# Nanobody mutations against a Terrabacteria acyltransferase

The binder covers a stretch of strands and loops, mostly toward the C-terminal end of an acyltransferase sequence from the Terrabacteria group, where hydrophobic side chains lie among charged ones. The binder is a 125-residue nanobody (VHH). Every structure here, and every gain, loss or tie, is computed rather than measured.

Target sequence: MFAQSCCGGKVTRKAIVVEDGVWIGANCTILPGVRIGSGCVIGAGSVISKDCAPHSLYVGNPAVKIRDLPR

Starting binder: QVQLVESGGGSVQAGGSLRLSCAASGTTSSIDSMGWFRQAPGKEREGVAALDPSNGNAYYADSVKGRFTVSLDNAKNTVYLQMNSLKPEDTALYYCAAIRLSRRGRNYYDIIIYWGQGTQVTVSA

Numbering is sequential along each chain and follows no antibody scheme. Each candidate is made from, and compared with, the best design so far, called the parent. All mutations are in the binder.

## Tryptophan in place of Tyr59

Adding tryptophan in place of Tyr59 should make predicted binding weaker. This CDR2 tyrosine lies against the target's Lys65, Ile66 and Arg67 and hydrogen bonds to its Asp68. The candidate cannot be placed reliably on the target, perhaps because the larger ring fits the site poorly.

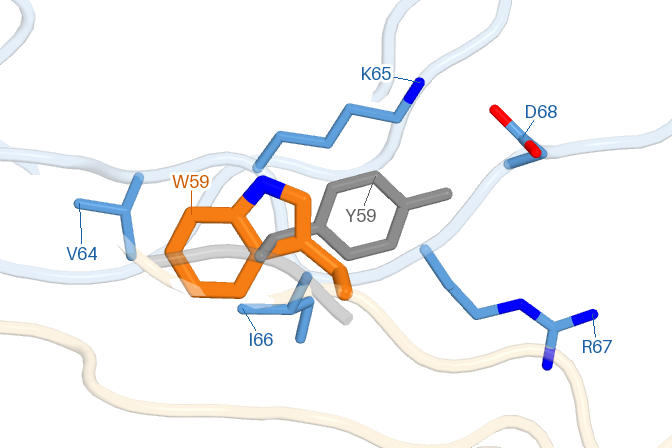
Tryptophan in place of Tyr59 near the target's Val64 to Asp68, with the old side chain gray, the new one orange and target residues blue. The close-ups each come from a single predicted structure, whose polar contacts are dashed; the description keeps to bonds found in a majority of the models.

## Arginine in place of Tyr59

What arginine in place of Tyr59 produces is weaker predicted binding. No dependable binding arrangement emerges. Arginine might pair with the target's Asp68, but it gives up the ring and brings positive charge toward the target's Lys65 and Arg67.

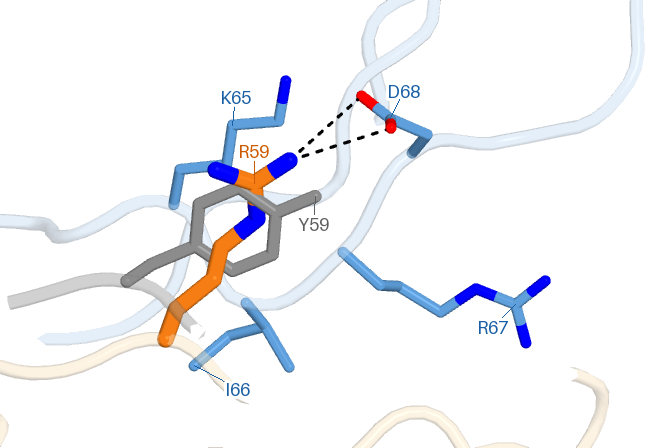
Arginine in place of Tyr59, with the target's Lys65 to Asp68.

## Threonine in place of Leu101

Once threonine in place of Leu101 is considered, binding is expected to decrease relative to the parent. This CDR3 leucine only grazes the target's Val41 and Leu69, yet the candidate's position becomes uncertain. A shorter, more polar side chain may suit those hydrophobic neighbors less, though such faint contacts explain little.

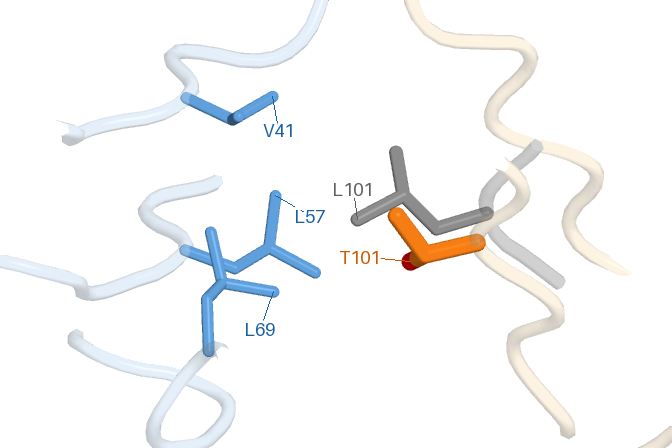
Threonine in place of Leu101, with the target's Val41, Leu57 and Leu69.

## Serine in place of Asn55

With serine in place of Asn55, the target is predicted to be engaged about as well as by the parent. The CDR2 asparagine merely brushes the target's Asp68, and serine makes no lasting contact, so little appears to be at stake. The parent is kept.

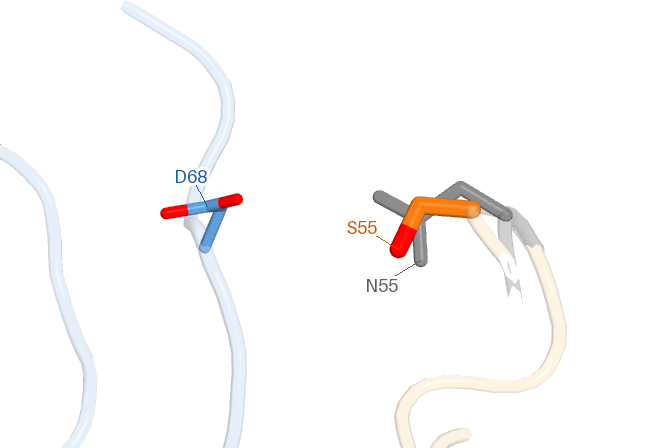
Serine in place of Asn55, with the target's Asp68.

## Tyrosine in place of Ile111

The predicted effect of tyrosine in place of Ile111 is reduced engagement. The CDR3 isoleucine rests on the target's Val41, whereas the candidate finds no reliable placement. A long ring with a polar tip may be the wrong shape for this hydrophobic spot.

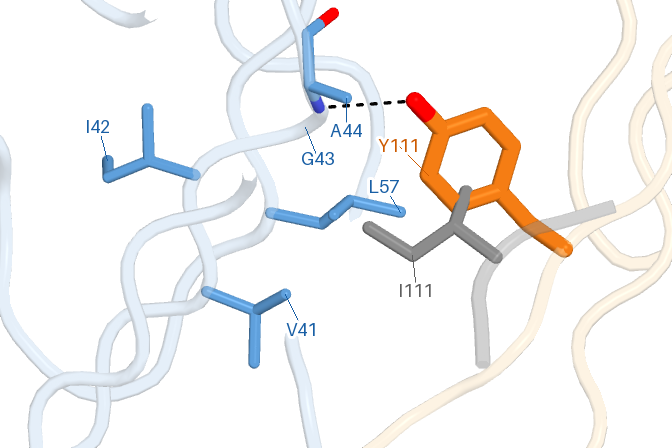
Tyrosine in place of Ile111, with the target's Val41 to Ala44 and Leu57.

## Isoleucine in place of Ser30

Adding isoleucine in place of Ser30 should make predicted binding tighter. Neither side chain at this CDR1 position keeps in touch with the target. Far away in the framework, Asp62 now nestles against the target's Lys50, but the contacts do not really explain the gain. This candidate becomes the parent.

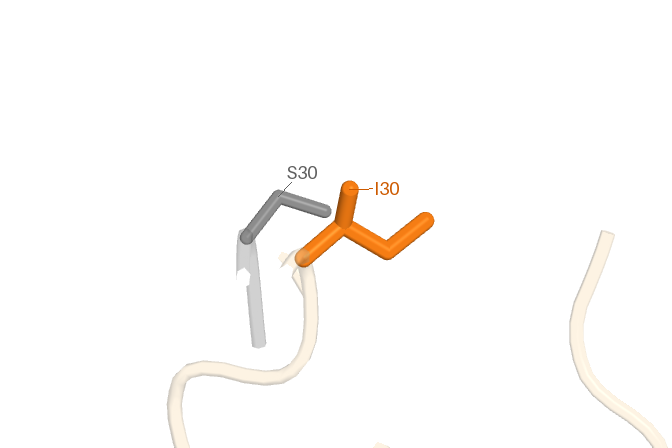
Isoleucine in place of Ser30, with no target residue near enough to draw.

## Arginine, valine and histidine in place of Ser33, Leu51 and Tyr59

What arginine in place of Ser33, valine in place of Leu51 and histidine in place of Tyr59 produce together is much weaker predicted binding. In the parent, Ser33 of CDR1 touches the target's Arg67 and hydrogen bonds to its Ile66 backbone. Leu51 of CDR2 skims that isoleucine, and Tyr59 meets the target's Lys65, Ile66 and Asp68. The candidate has no trustworthy placement. Arginine beside arginine is unpromising, but no single mutation can be blamed.

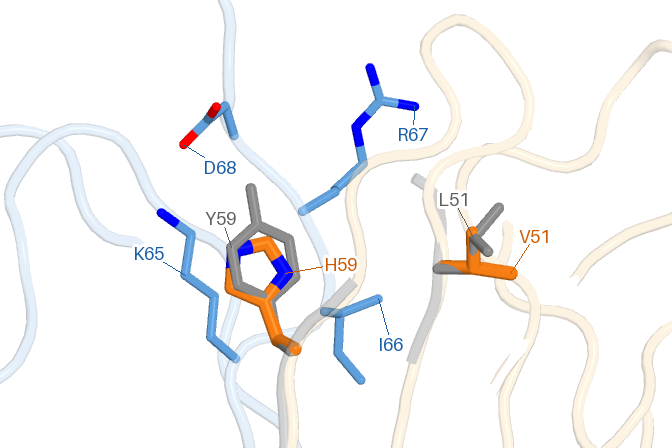
Histidine in place of Tyr59 and valine in place of Leu51, laid onto the parent's pose, with the target's Lys65 to Asp68.

## Phenylalanine in place of Ile99

Once phenylalanine in place of Ile99 is considered, binding is expected to increase greatly. The CDR3 isoleucine hardly reaches the target's Leu57 and Ile66, while the ring sits against the target's Val59 and Ile66, probably filling hydrophobic space that was left open.

Further along the loop, Leu101 now leans on the target's Arg67, and Arg103 hydrogen bonds to the backbone of the target's Pro70 and Arg71. Ser33 loses its hydrogen bond to the target's Ile66. The candidate becomes the parent, carrying Ile30 and Phe99.

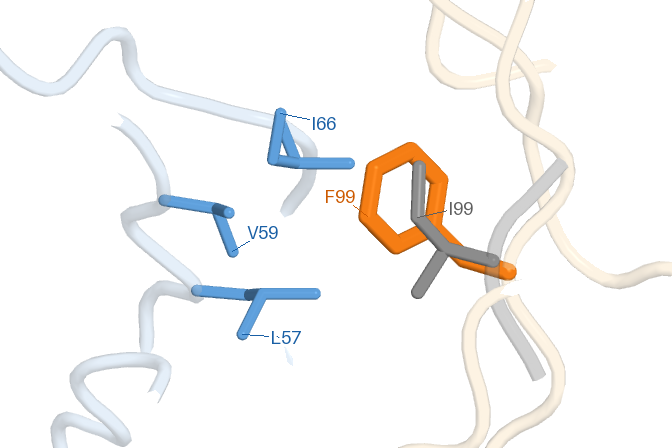
Phenylalanine in place of Ile99, with the target's Leu57, Val59 and Ile66.

## Aspartate in place of Tyr59

With aspartate in place of Tyr59, the target is predicted to be engaged far worse than by the parent. Aspartate touches the target's Lys65 and hydrogen bonds to its backbone, but gives up the tyrosine's contact with the target's Ile66. Framework Phe37 also leaves the target's Gly60 and Ile66, and Asp52 of CDR2 loses its salt bridge to the target's Arg67. Larger, positive and negative replacements have all fallen short, suggesting that tyrosine's particular shape matters.

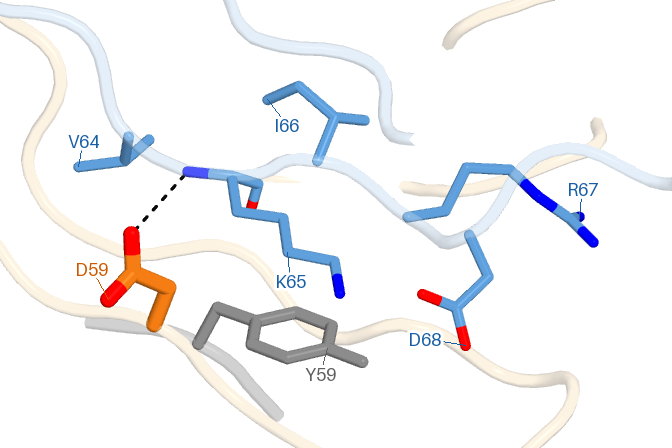
Aspartate in place of Tyr59, with the target's Val64 to Asp68.

## Glutamate, phenylalanine and arginine in place of Asp32, Tyr108 and Tyr109

The predicted effect of glutamate in place of Asp32, phenylalanine in place of Tyr108 and arginine in place of Tyr109 is sharply reduced engagement. In CDR1, Glu32 keeps the backbone hydrogen bond to the target's Arg67 and adds a salt bridge. In CDR3, Phe108 still lies on the target's Trp23.

Arg109 only skims that tryptophan, whereas Tyr109 lay against the target's Leu69 and Pro70 and bonded to the proline's backbone. Framework Arg45 and Gly47 also lose their backbone hydrogen bonds to the target's Asn61 and Pro62. The new salt bridge apparently cannot offset these losses, though the mutations' separate effects are unknown.

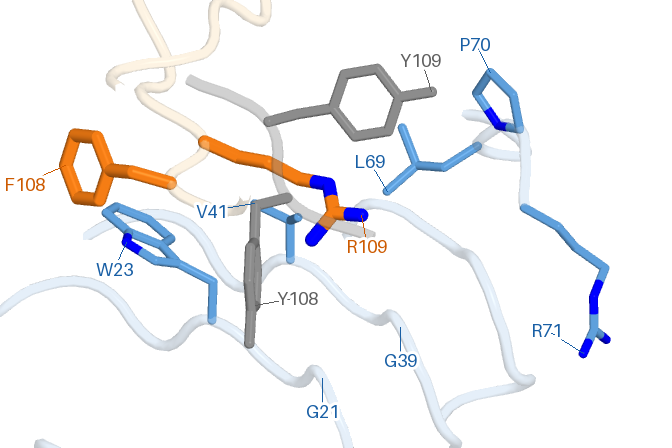
Arginine in place of Tyr109 and phenylalanine in place of Tyr108, with target residues including Trp23, Val41, Leu69 and Pro70.

## Isoleucine, glutamate and threonine in place of Asp32, Ser33 and Asn107

Adding isoleucine in place of Asp32, glutamate in place of Ser33 and threonine in place of Asn107 should make predicted binding much weaker. Asp32 and Ser33 both meet the target's Arg67, while Asn107 of CDR3 lightly touches the target's Gly21 and His55. No reliable complex emerges. Crowding near the arginine is plausible, but the cause is not isolated.

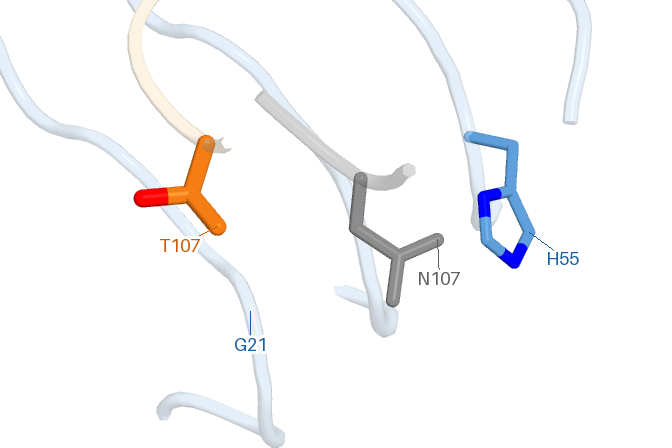
Threonine in place of Asn107, laid onto the parent's pose, with the target's Gly21 and His55.

## Aspartate in place of Arg106

What aspartate in place of Arg106 produces is weaker predicted binding. Neither residue holds a contact with the target, so the charge reversal may act by rearranging CDR3. Leu101 trades the target's Arg67 and Leu69 for its Leu57, and Arg103 loses its bond to the target's Pro70. Gains elsewhere, including Ser33's restored hydrogen bond, seem insufficient.

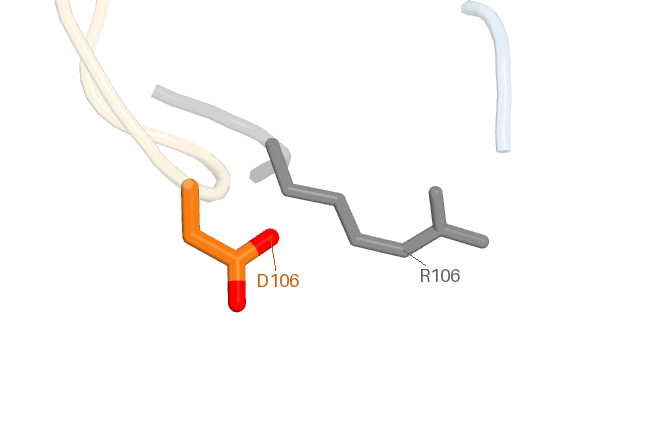
Aspartate in place of Arg106, with the parent laid onto the new pose and no target residue near enough to draw.

## Leucine in place of Ile111

Once leucine in place of Ile111 is considered, binding is expected to decrease. Isoleucine here spans the target's Val41 and Leu57, but leucine retains only Leu57. Leu101 also leaves the target's Arg67, and Arg103 loses its bonds to the target's Pro70 and Arg71. As with tyrosine, shape seems decisive, since even an isomer falls short.

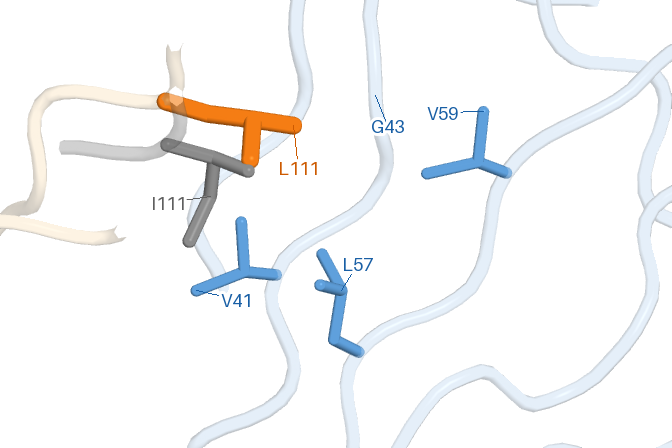
Leucine in place of Ile111, with the target's Val41, Gly43, Leu57 and Val59.

## Glycine in place of Ser33

With glycine in place of Ser33, the target is predicted to be engaged far worse than by the parent. Serine sits against the target's Arg67, while glycine only grazes the target's Ile66. Phe37 slips off the target's Gly60 and Ile66, and Arg45 loses its backbone bond to the target's Asn61. The small side chain may help seat the whole binder.

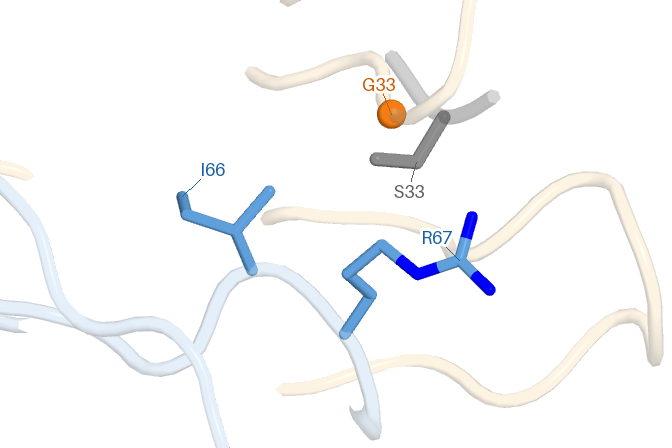
Glycine in place of Ser33, with the target's Ile66 and Arg67.

## Tryptophan in place of Tyr109

The predicted effect of tryptophan in place of Tyr109 is engagement comparable to the parent's. Tryptophan still covers the target's Leu69 and Pro70 and reaches its Val41, but lacks the hydrogen bond to the proline's backbone. Asn107 gains contact with the target's Gly21, while Leu101 leaves the target's Leu69. These exchanges appear to cancel, and the parent is kept.

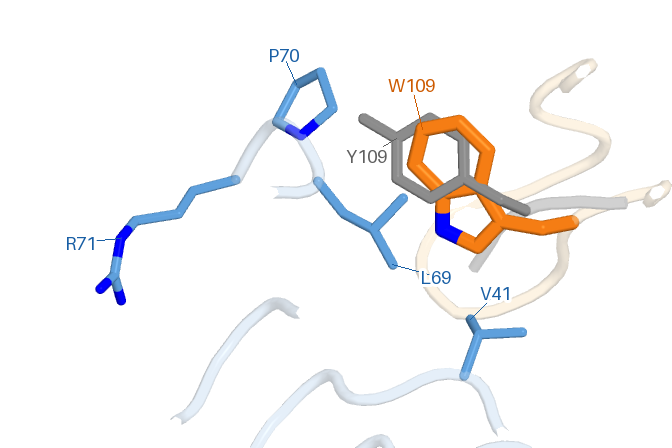
Tryptophan in place of Tyr109, with the target's Val41 and Leu69 to Arg71.

## Isoleucine, phenylalanine and threonine in place of Tyr59, Ile111 and Ile113

Adding isoleucine in place of Tyr59, phenylalanine in place of Ile111 and threonine in place of Ile113 should make predicted binding much weaker. Tyr59 rests on the target's Lys65 and Ile66, Ile111 on its Val41 and Leu57, and Ile113 of CDR3 on its Val59. With all of these altered, the candidate's placement is uncertain. The result fits the earlier sensitivity at binder positions 59 and 111 but says little about 113.

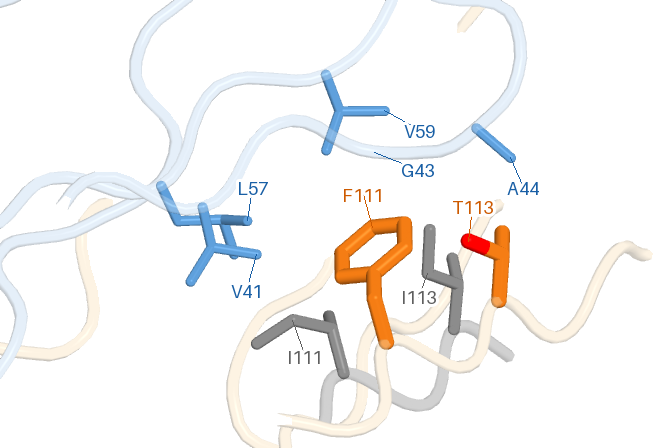
Phenylalanine in place of Ile111 and threonine in place of Ile113, with target residues including Val41, Leu57 and Val59.

## Aspartate, lysine and proline in place of Ser54, Asn57 and Ile112

What aspartate in place of Ser54, lysine in place of Asn57 and proline in place of Ile112 produce together is tighter predicted binding. In CDR2, Asp54 turns serine's hydrogen bond with the target's Arg67 into a salt bridge. Binder positions 57 (CDR2) and 112 (CDR3) make no lasting target contact before or after.

Phe99 extends to the target's Leu57, and Tyr108 takes over from Tyr109 at the target's Leu69 and Pro70 backbone. The binder's Lys65 also no longer sits near the target's like-charged Lys50. The salt bridge is an appealing explanation, but credit belongs to the set, which is carried forward.

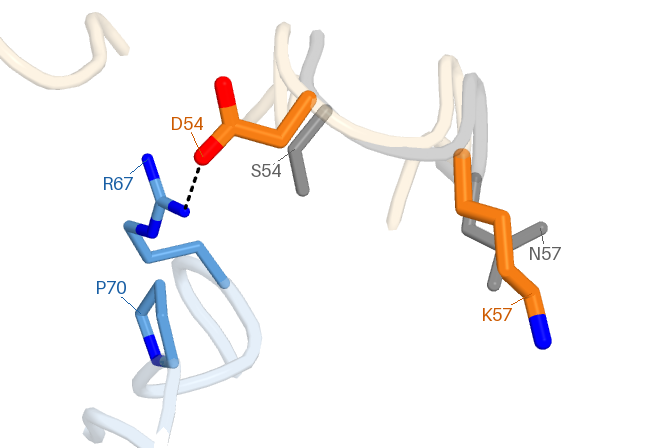
Aspartate in place of Ser54 and lysine in place of Asn57, with the target's Arg67 and Pro70.

## The resulting binder

This last candidate is the best overall, carrying Ile30, Asp54, Lys57, Phe99 and Pro112. Its interface is modelled with confidence, and its predicted binding is far better than the starting design's.

Final binder: QVQLVESGGGSVQAGGSLRLSCAASGTTSIIDSMGWFRQAPGKEREGVAALDPDNGKAYYADSVKGRFTVSLDNAKNTVYLQMNSLKPEDTALYYCAAFRLSRRGRNYYDIPIYWGQGTQVTVSA

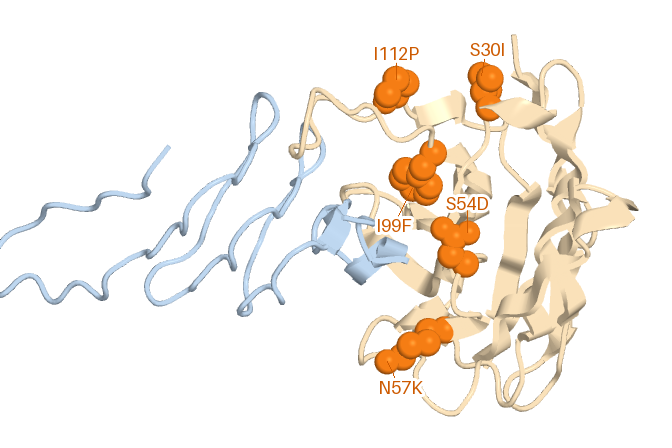
The whole final complex, with the target pale blue, the binder pale orange and side chains that differ from the start as orange spheres.

## What this target wants from a binder

The predictions favor well-fitted hydrophobic cover for the target's Val41, Leu57, Val59 and Ile66. The binder supplies it through Phe99, the largest gain from a single mutation, together with Phe37, Ile111 and Ile113. Leu101 and the aromatic residues at binder positions 108 and 109 cover the target's Leu69, Pro70 and Trp23, with tryptophan tolerated at 109.

Around the target's Arg67, the favored design has acidic Asp52 and Asp54, a small Ser33 and a backbone hydrogen bond from Asp32, with Tyr59 against the target's Lys65 and Ile66. The framework contributes backbone bonds from Arg45 and Gly47 to the target's Asn61 and Pro62, and a salt bridge from Asp62 to the target's Lys50.

The predictions disfavor replacing the binder's Tyr59 or Ile111, trimming Ser33 to glycine, swapping Leu101 for threonine and reversing the charge of Arg106. They also suggest that a new polar contact is seldom worth loosening the existing hydrophobic and backbone contacts.